# A Two-Helix Minibinder on a Helical Face of GrpE

A methionine lies just past a proline-containing loop in GrpE from a Saprospiraceae bacterium, its flexible, sulfur-bearing side chain forming part of a largely helical site. GrpE is the target here, and the binder is a miniprotein of 66 residues. Every structure and outcome below comes from computation, and no affinity has been measured.

Target sequence: MLTEENKNPIEDLIESGNEDANPEMASSNSANLPDNSNSDELEKLKAELIDQKDKFLRLYAEFDNFKRRTSKERIDLIKTAGQDIIVELLGILDDFERAQRMSVETENKNLYPEGMELIYNKFFSLLTHKGLKALDSTGTDFNPELHEAIAEIPASSDSLKSKVIDTTEKGYYLGDKIIRFAKVVVGK

Starting binder: MSKKSKKKSAKKKAIIKKFEDKILKHLTELLELFEQGPDDEEVYEEIQKVIERISANVEKALEVAQ

Folding the sequences together gives this model.
């Protein structure tokens, strides 16, 4: 029922004719209504009722299909907007990680304050709860479906040839989907 | 270490701490907005502004640390 009120049946007003809830309609002659006329009108009303019921059922089906499609479209929109936001946040993770790298390369702990490391860990943890996961890169075989080689350097041993020697920018999954390739240095 | 050097280092740490506190505040704000539904245009625009604030405060904290 679509609510509200009333329809529903129709209630009450019979109309059509005079269709109402009760009392009696005793204005007619006691025994004699034209039976063919009443029978023809009854069949016409039945046909109209069937037709209206069919239209109503088709409308319900269309409404239900619209509702289901709209709900799916909303879920897909929420996922897309959430992914776009997380992709932007990766740039902030990169800023932290660049500072970490600078601190290590220059052997200067002051370039990456302890409070910033705590903030980074909290930030990464929150994004992990949203489905973010870093790609395995350094130490793995180079894989063009996961990694973008930005440089090649001589491998220090044969076991490091065609392996990721260093990761300059992390790649990420969001759920099961890769949202960014890692930028890596490969051994040759 | 002289008293001047320690005082300058403490001042620098205090400035960095202020930016760190702002970053944490804006991270909390970001999560609250994300829970409101990033598909809403007004929520999405506010999220973008918060991301810009986080990024700016991260840059400033790291710049002062240098």
């Amino acid at each position: 029922m679509l609510t509200e009120e009333n329809k529903n049946p129709i209630e009450d007003l019979i109309e059509s004719g005079n269709e109402d809830a009760n009392p009696e309609m005793a204005s007619s002659n006691s025994a004699n209504l034209p039976d063919n006329s009443n029978s023809d009108e009854l069949e016409k009303l039945k046909a109209e009722l069937i037709d209206q019921k069919d239209k109503f059922l088709r409308l319900y089906a269309e409404f239900d299909n619209f509702k289901r499609r709209t709900s799916k479209e909303r879920i897909d929109l929420i996922k897309t907007a959430g992914q776009d936001i997380i992709v932007e946040l990766l740039g902030i993770l990169d800023d932290f990680e660049r500072a970490q790298r600078m601190s290590v390369e220059t052997e200067n702990k002051n370039l990456y304050p302890e409070g910033m490391e705590l903030i980074y860990n909290k930030f990464f943890s929150l994004l992990t709860h949203k489905g973010l996961k870093a790609l395995d890169s350094t130490g793995t075989d180079f894989n063009p479906e996961l990694h973008e080689a930005i440089a090649e350097i001589p491998a220090s041993s044969d076991s490091l040839k065609s392996k990721v020697i260093d990761t300059t920018e992390k790649g990420y999954y969001l759920g099961d989907k890769i949202i960014r390739f890692a930028k890596v240095v490969v051994g040759k | 270490m002289s008293k001047k050097s320690k005082k300058k280092s403490a001042k620098k740490k205090a400035i960095i701490k202020k930016f760190e506190d702002k970053i944490l505040k804006h991270l909390t704000e970001l999560l609250e907005l994300f829970e409101q539904g990033p598909d809403d245009e007004e929520v999405y625009e506010e999220i973008q502004k918060v991301i810009e604030r986080i990024s700016a405060n991260v840059e400033k904290a790291l710049e002062v640390a240098q």

The methionine is the target's Met116. It belongs to a nonpolar surface that includes Ile85, Leu89, Ile92, Phe96, Ile119 and Phe123, with charged residues such as Arg74, Glu88 and Lys130 around it. The binder lays two helices against this surface. Each candidate is compared with the reference, the best design so far, which at first is the starting binder.

## The surface around Met116

The L24Y/L62I candidate is predicted to bind less tightly than the reference. The binder's Leu24, on helix 1, touches the target's Ile119 and Lys122, whereas tyrosine keeps only Lys122. On helix 2, Leu62 meets the target's Ala99 and Met116, whereas isoleucine keeps only Ala99. The binder's Ile23 and Val58 also lose Met116, and its Pro38 loses Ala81. Thinner coverage of the methionine is a plausible cause, though neither substitution is tested separately.

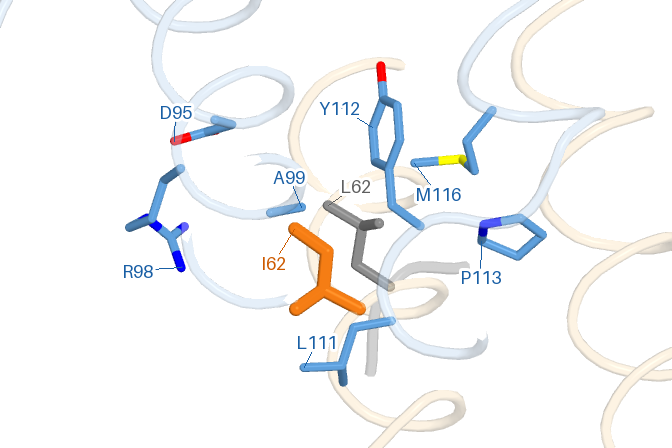
The L62I substitution near the target's Ala99 and Met116, with the old side chain in gray, the new one in orange and target residues in blue. In every panel, a dashed line is a polar contact in that particular model; the text follows the consensus of the predictions, so the two can differ.

I23E/Q66N, set against the reference, gives far weaker predicted binding. The binder's Ile23 ordinarily rests against the target's Met116 and Ile119, and its terminal Gln66 against Leu111. The candidate cannot be placed reliably, so its own contacts are unknown. Burying a carboxylate between nonpolar side chains is probably costly, and the shorter asparagine may also fall short of its partner.

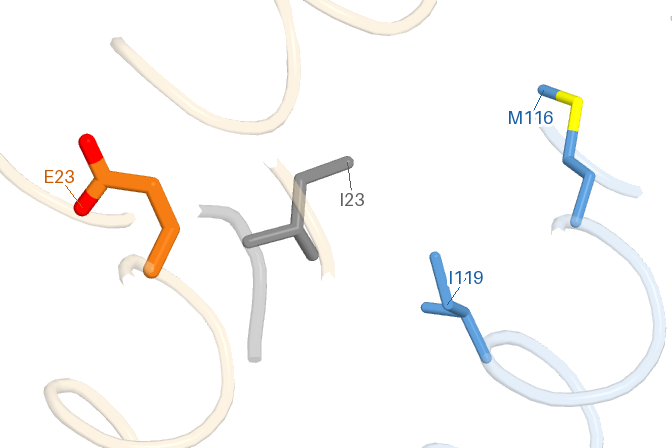
The I23E substitution beside the target's Met116 and Ile119.

Swapped into the reference, Y44M/V58F sharply impairs modelled binding and leaves no dependable structure of the complex. On binder helix 2, Tyr44 covers the target's Ala81 and Ile85, while Val58 fits against Phe96 and Met116. Methionine gives up a broad, rigid ring at the first position, and phenylalanine may crowd the second.

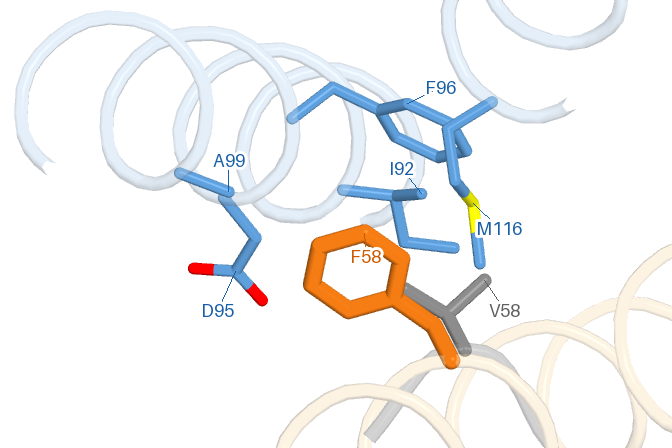
The V58F substitution among the target's Ile92, Phe96 and Met116.

## The edges of the site

The E35W/A65Y candidate is expected to bind much less tightly than the reference. The binder's Glu35 forms a salt bridge with the target's Lys130, and its Ala65 lies against Pro113 at the other end of the site. Tryptophan cannot pair charges, and tyrosine may be too large beside the proline. With the binding geometry unresolved, both explanations remain inferences.

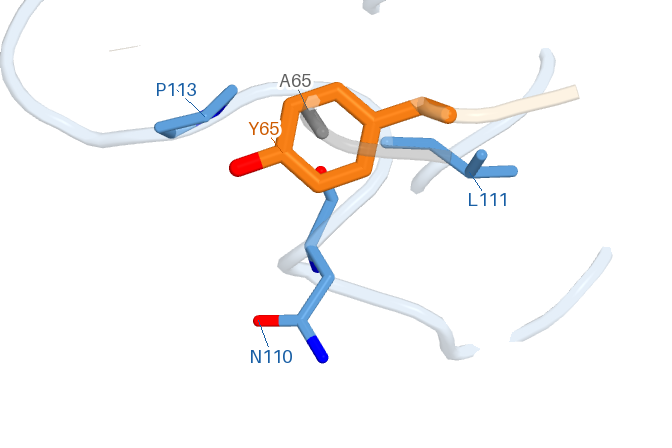
The A65Y substitution near the target's Asn110, Leu111 and Pro113.

For Q48R/A61I versus the reference, the prediction is much weaker binding, with no trustworthy placement. The binder's Gln48 donates a hydrogen bond to the target's Glu88, and its Ala61 touches Met116. Arginine could in principle pair with the glutamate, but any such gain fails to rescue this candidate. Isoleucine may need more room than the methionine allows.

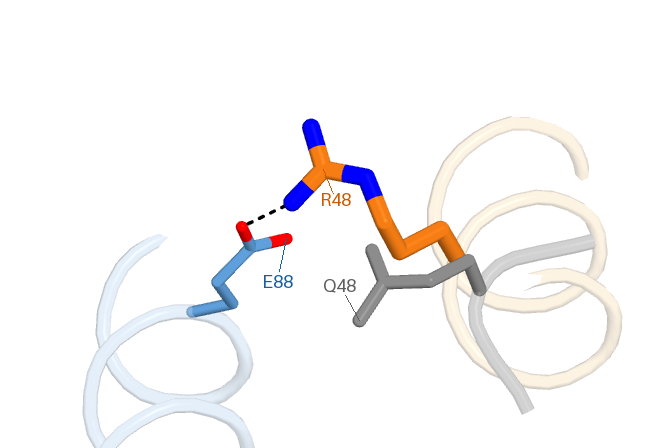
The Q48R substitution beside the target's Glu88.

Introducing E35D/V58I greatly reduces computed binding, and the binder's position becomes uncertain. Both substitutions are conservative. Aspartate retains the charge that the binder's Glu35 presents to the target's Lys130, with a shorter reach. Isoleucine adds a single carbon where the binder's Val58 meets Phe96 and Met116. Position 58 may be tightly confined, but this pair cannot settle the question.

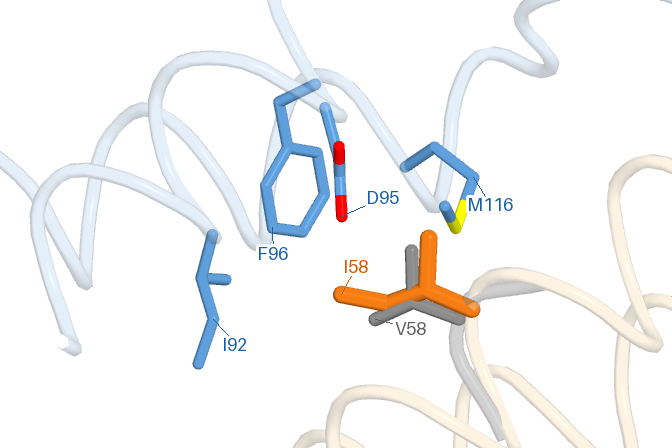
The V58I substitution near the target's Phe96 and Met116.

The Y44F/A65V candidate, as modelled, binds far less tightly than the reference and adopts no convincing arrangement. Phenylalanine retains the binder ring that lies over the target's Ala81 and Ile85, dropping only its hydroxyl. Valine enlarges the binder's Ala65 next to the target's Pro113. Crowding there would fit the earlier tyrosine result, although the missing hydroxyl could matter too.

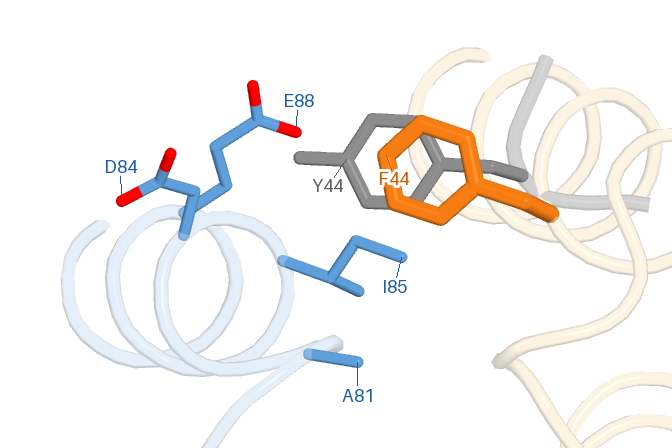
The Y44F substitution near the target's Ala81, Asp84 and Ile85.

Compared with the reference, E35R/D39H is predicted to bind far more weakly. The binder's Glu35 pairs with the target's Lys130, while Asp39, in the loop between the binder's helices, pairs with Arg74 and touches Leu77 and Ile78. No reliable complex emerges, but the chemistry suggests a reason: both negative charges disappear, and an arginine now stands where it could repel the lysine.

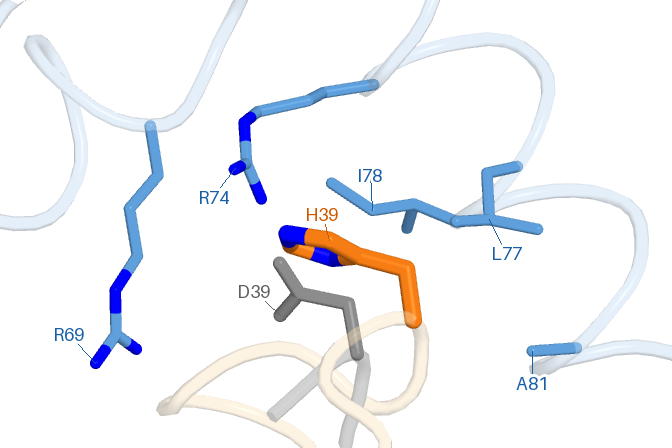
The D39H substitution near the target's Arg74, Leu77 and Ile78.

## Helix 1 and its neighbors

Placed in the reference, E20L/Y44E severely impairs predicted binding and leaves the docking unresolved. The binder's Glu20 lies along the target's Gly115, Met116 and Ile119 and hydrogen-bonds to the Met116 backbone, a bond that a leucine side chain cannot make. Glutamate at binder position 44 replaces the ring over the target's Ala81 and Ile85 with a charge. Each position arguably receives the chemistry better suited to the other.

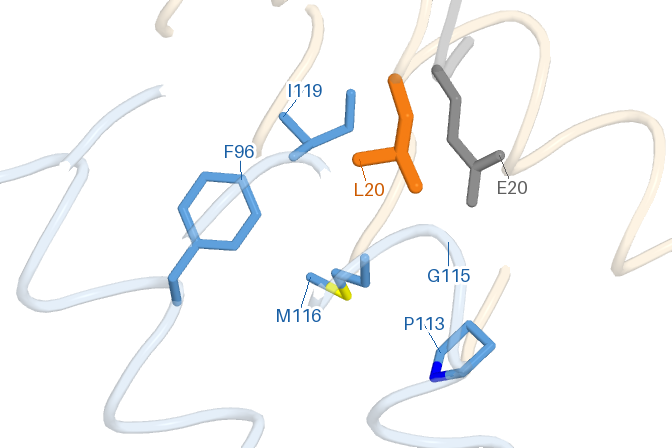
The E20L substitution beside the target's Gly115, Met116 and Ile119.

The L27I/E35D candidate is predicted to bind far more tightly than the reference. The binder's Ile27 meets the target's Phe123, as leucine did. Asp35 only grazes the target's Lys130, in place of the former salt bridge, and the binder's Leu24 loses Lys122. These contacts do not explain the gain. Isoleucine may fit the aromatic surface better, but it is never tested alone. Since E35D is tolerated here, V58I becomes the likelier cause of the earlier E35D/V58I loss. Both substitutions are carried forward in the new reference.

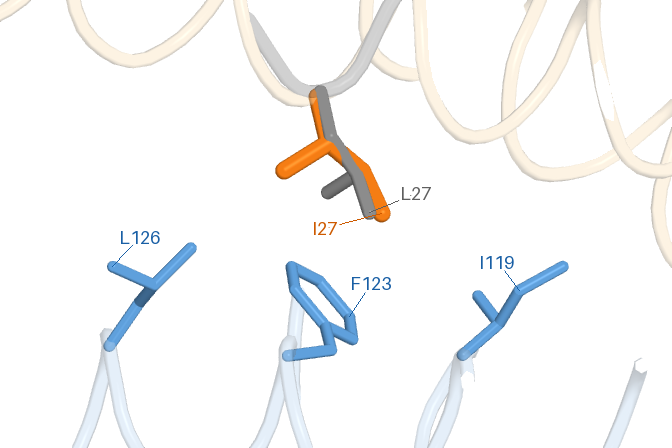
The L27I substitution near the target's Ile119, Phe123 and Leu126.

Against this reference, F19L/I23V shows much weaker computed binding. Binder position 19 has no lasting contact with the target as either phenylalanine or leucine. At position 23, isoleucine reaches the target's Met116 and Ile119, whereas valine loses the methionine and only brushes Ile119. Removing one carbon seems to leave a gap in the nonpolar interface.

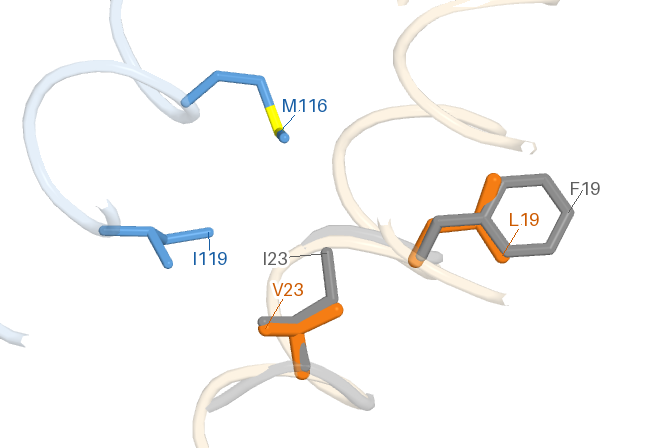
The I23V and F19L substitutions, with the target's Met116 and Ile119.

Swapping in F19L/S55K leaves predicted binding about the same, and the reference is retained. The binder's Leu19 again makes no persistent target contact. On helix 2, Lys55 touches the target's Ile92 as serine did, presumably through its hydrocarbon stem. The apparent tolerance of F19L points to I23V as the main liability in the preceding candidate.

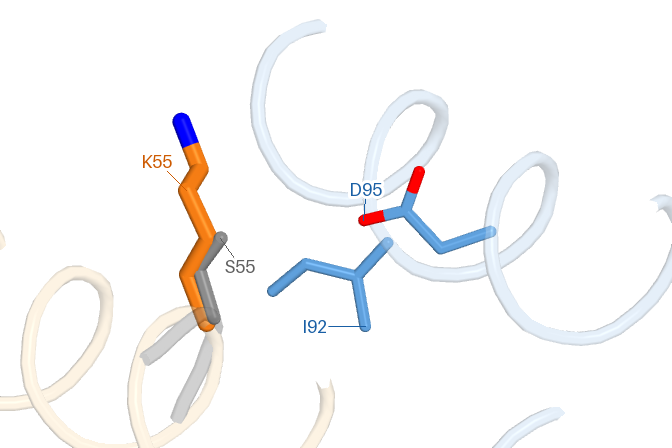
The S55K substitution near the target's Ile92 and Asp95.

## The nonpolar strip from Met116 to Ile85

The I23V/V58I candidate is expected to bind far less tightly than the reference, and no credible placement is found. It shortens the binder's Ile23, which meets the target's Met116 and Ile119, and lengthens Val58, which in this reference touches Phe96. The total number of carbons is unchanged, suggesting that where the volume sits matters more than its sum.

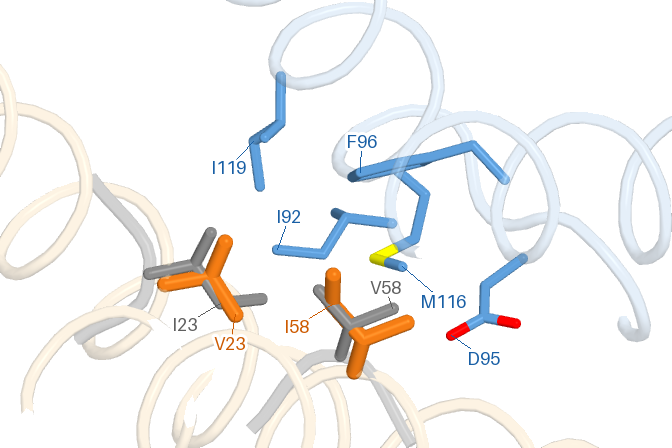
The V58I and I23V substitutions among the target's Phe96, Met116 and Ile119.

With I23T/I47V, modelled binding is much weaker than that of the reference. The binder's Thr23 keeps the target's Ile119 but loses Met116, while Val47 on helix 2 still touches Ile85, as isoleucine did. Threonine is both shorter and more polar than isoleucine. As with valine, loss of the methionine is the likeliest explanation, although I47V may contribute.

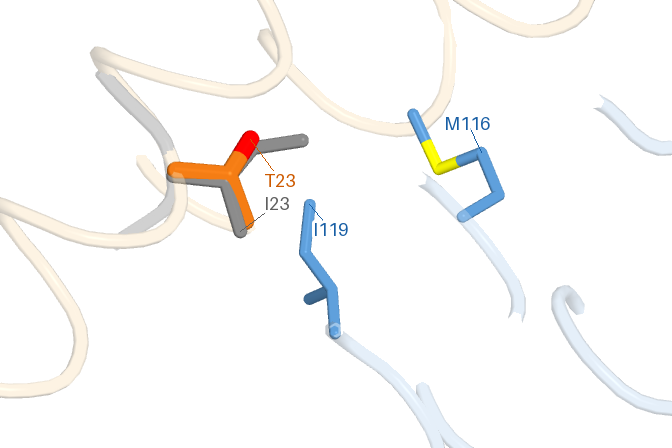
The I23T substitution beside the target's Met116 and Ile119.

Added to the reference, F34Y/Q48Y strengthens predicted binding. At the end of binder helix 1, Tyr34 keeps phenylalanine's contacts with the target's Gly82, Ile85 and Lys130 but loses Ile86. The binder's Tyr48 trades glutamine's hydrogen bond to the target's Glu88 for one to the Asp84 backbone, and now lies against Glu88. The binder's Tyr44 also gains a hydrogen bond to Asp84, and its Ile51 reaches Glu88. Closer engagement of this acidic edge may explain the improvement, though the credit cannot be divided between the substitutions. Both are kept.

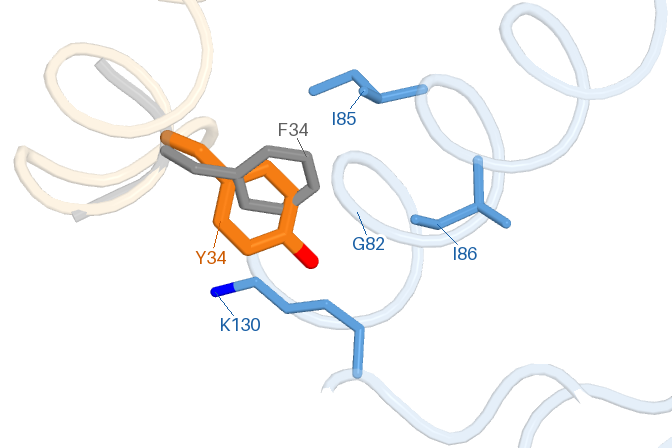
The F34Y substitution among the target's Gly82, Ile85, Ile86 and Lys130.

## The assembled interface

The best design overall carries L27I/F34Y/E35D/Q48Y and is predicted to bind far more tightly than the starting binder. Its interface is modelled with confidence, and in it the binder's Asp35 does form a salt bridge with the target's Lys130.

Final binder: MSKKSKKKSAKKKAIIKKFEDKILKHITELLELYDQGPDDEEVYEEIYKVIERISANVEKALEVAQ

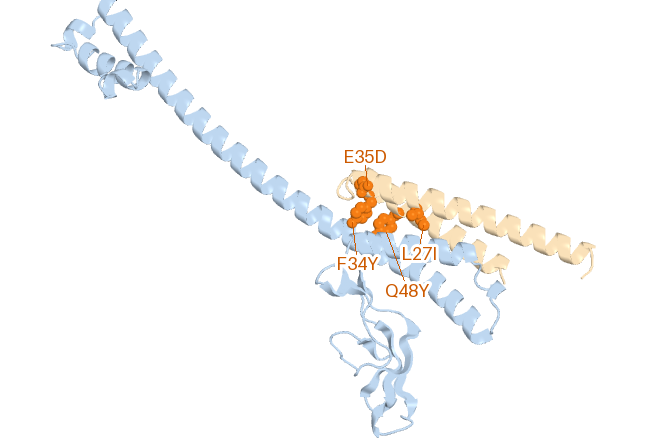
The final complex, with the target in pale blue, the binder in pale orange and side chains that differ from the start as orange spheres.

The predictions favor closely sized nonpolar side chains along the center of the site. The best-supported case is binder Ile23, which spans the target's Met116 and Ile119. The favored design also sets Ile27 against the target's Phe123, Val58 against Phe96 and Leu62 against Ala99 and Met116, with small alanines at binder positions 61 and 65.

Toward the edges, the predictions favor side chains that can make polar bonds: binder Glu20 to the target's Met116 backbone, and acids at 35 and 39 to Lys130 and Arg74. Tyrosines at binder positions 34, 44 and 48 cover the region around the target's Ile85, the latter two also bonding to Asp84. Binder positions 19 and 55 appear more permissive.

The changes to avoid, on these predictions, are shorter or polar residues at binder position 23, extra bulk at 58, 61 or 65, and loss of the acids or of Tyr44. Because every candidate changes two positions, these preferences are firmest where several candidates agree.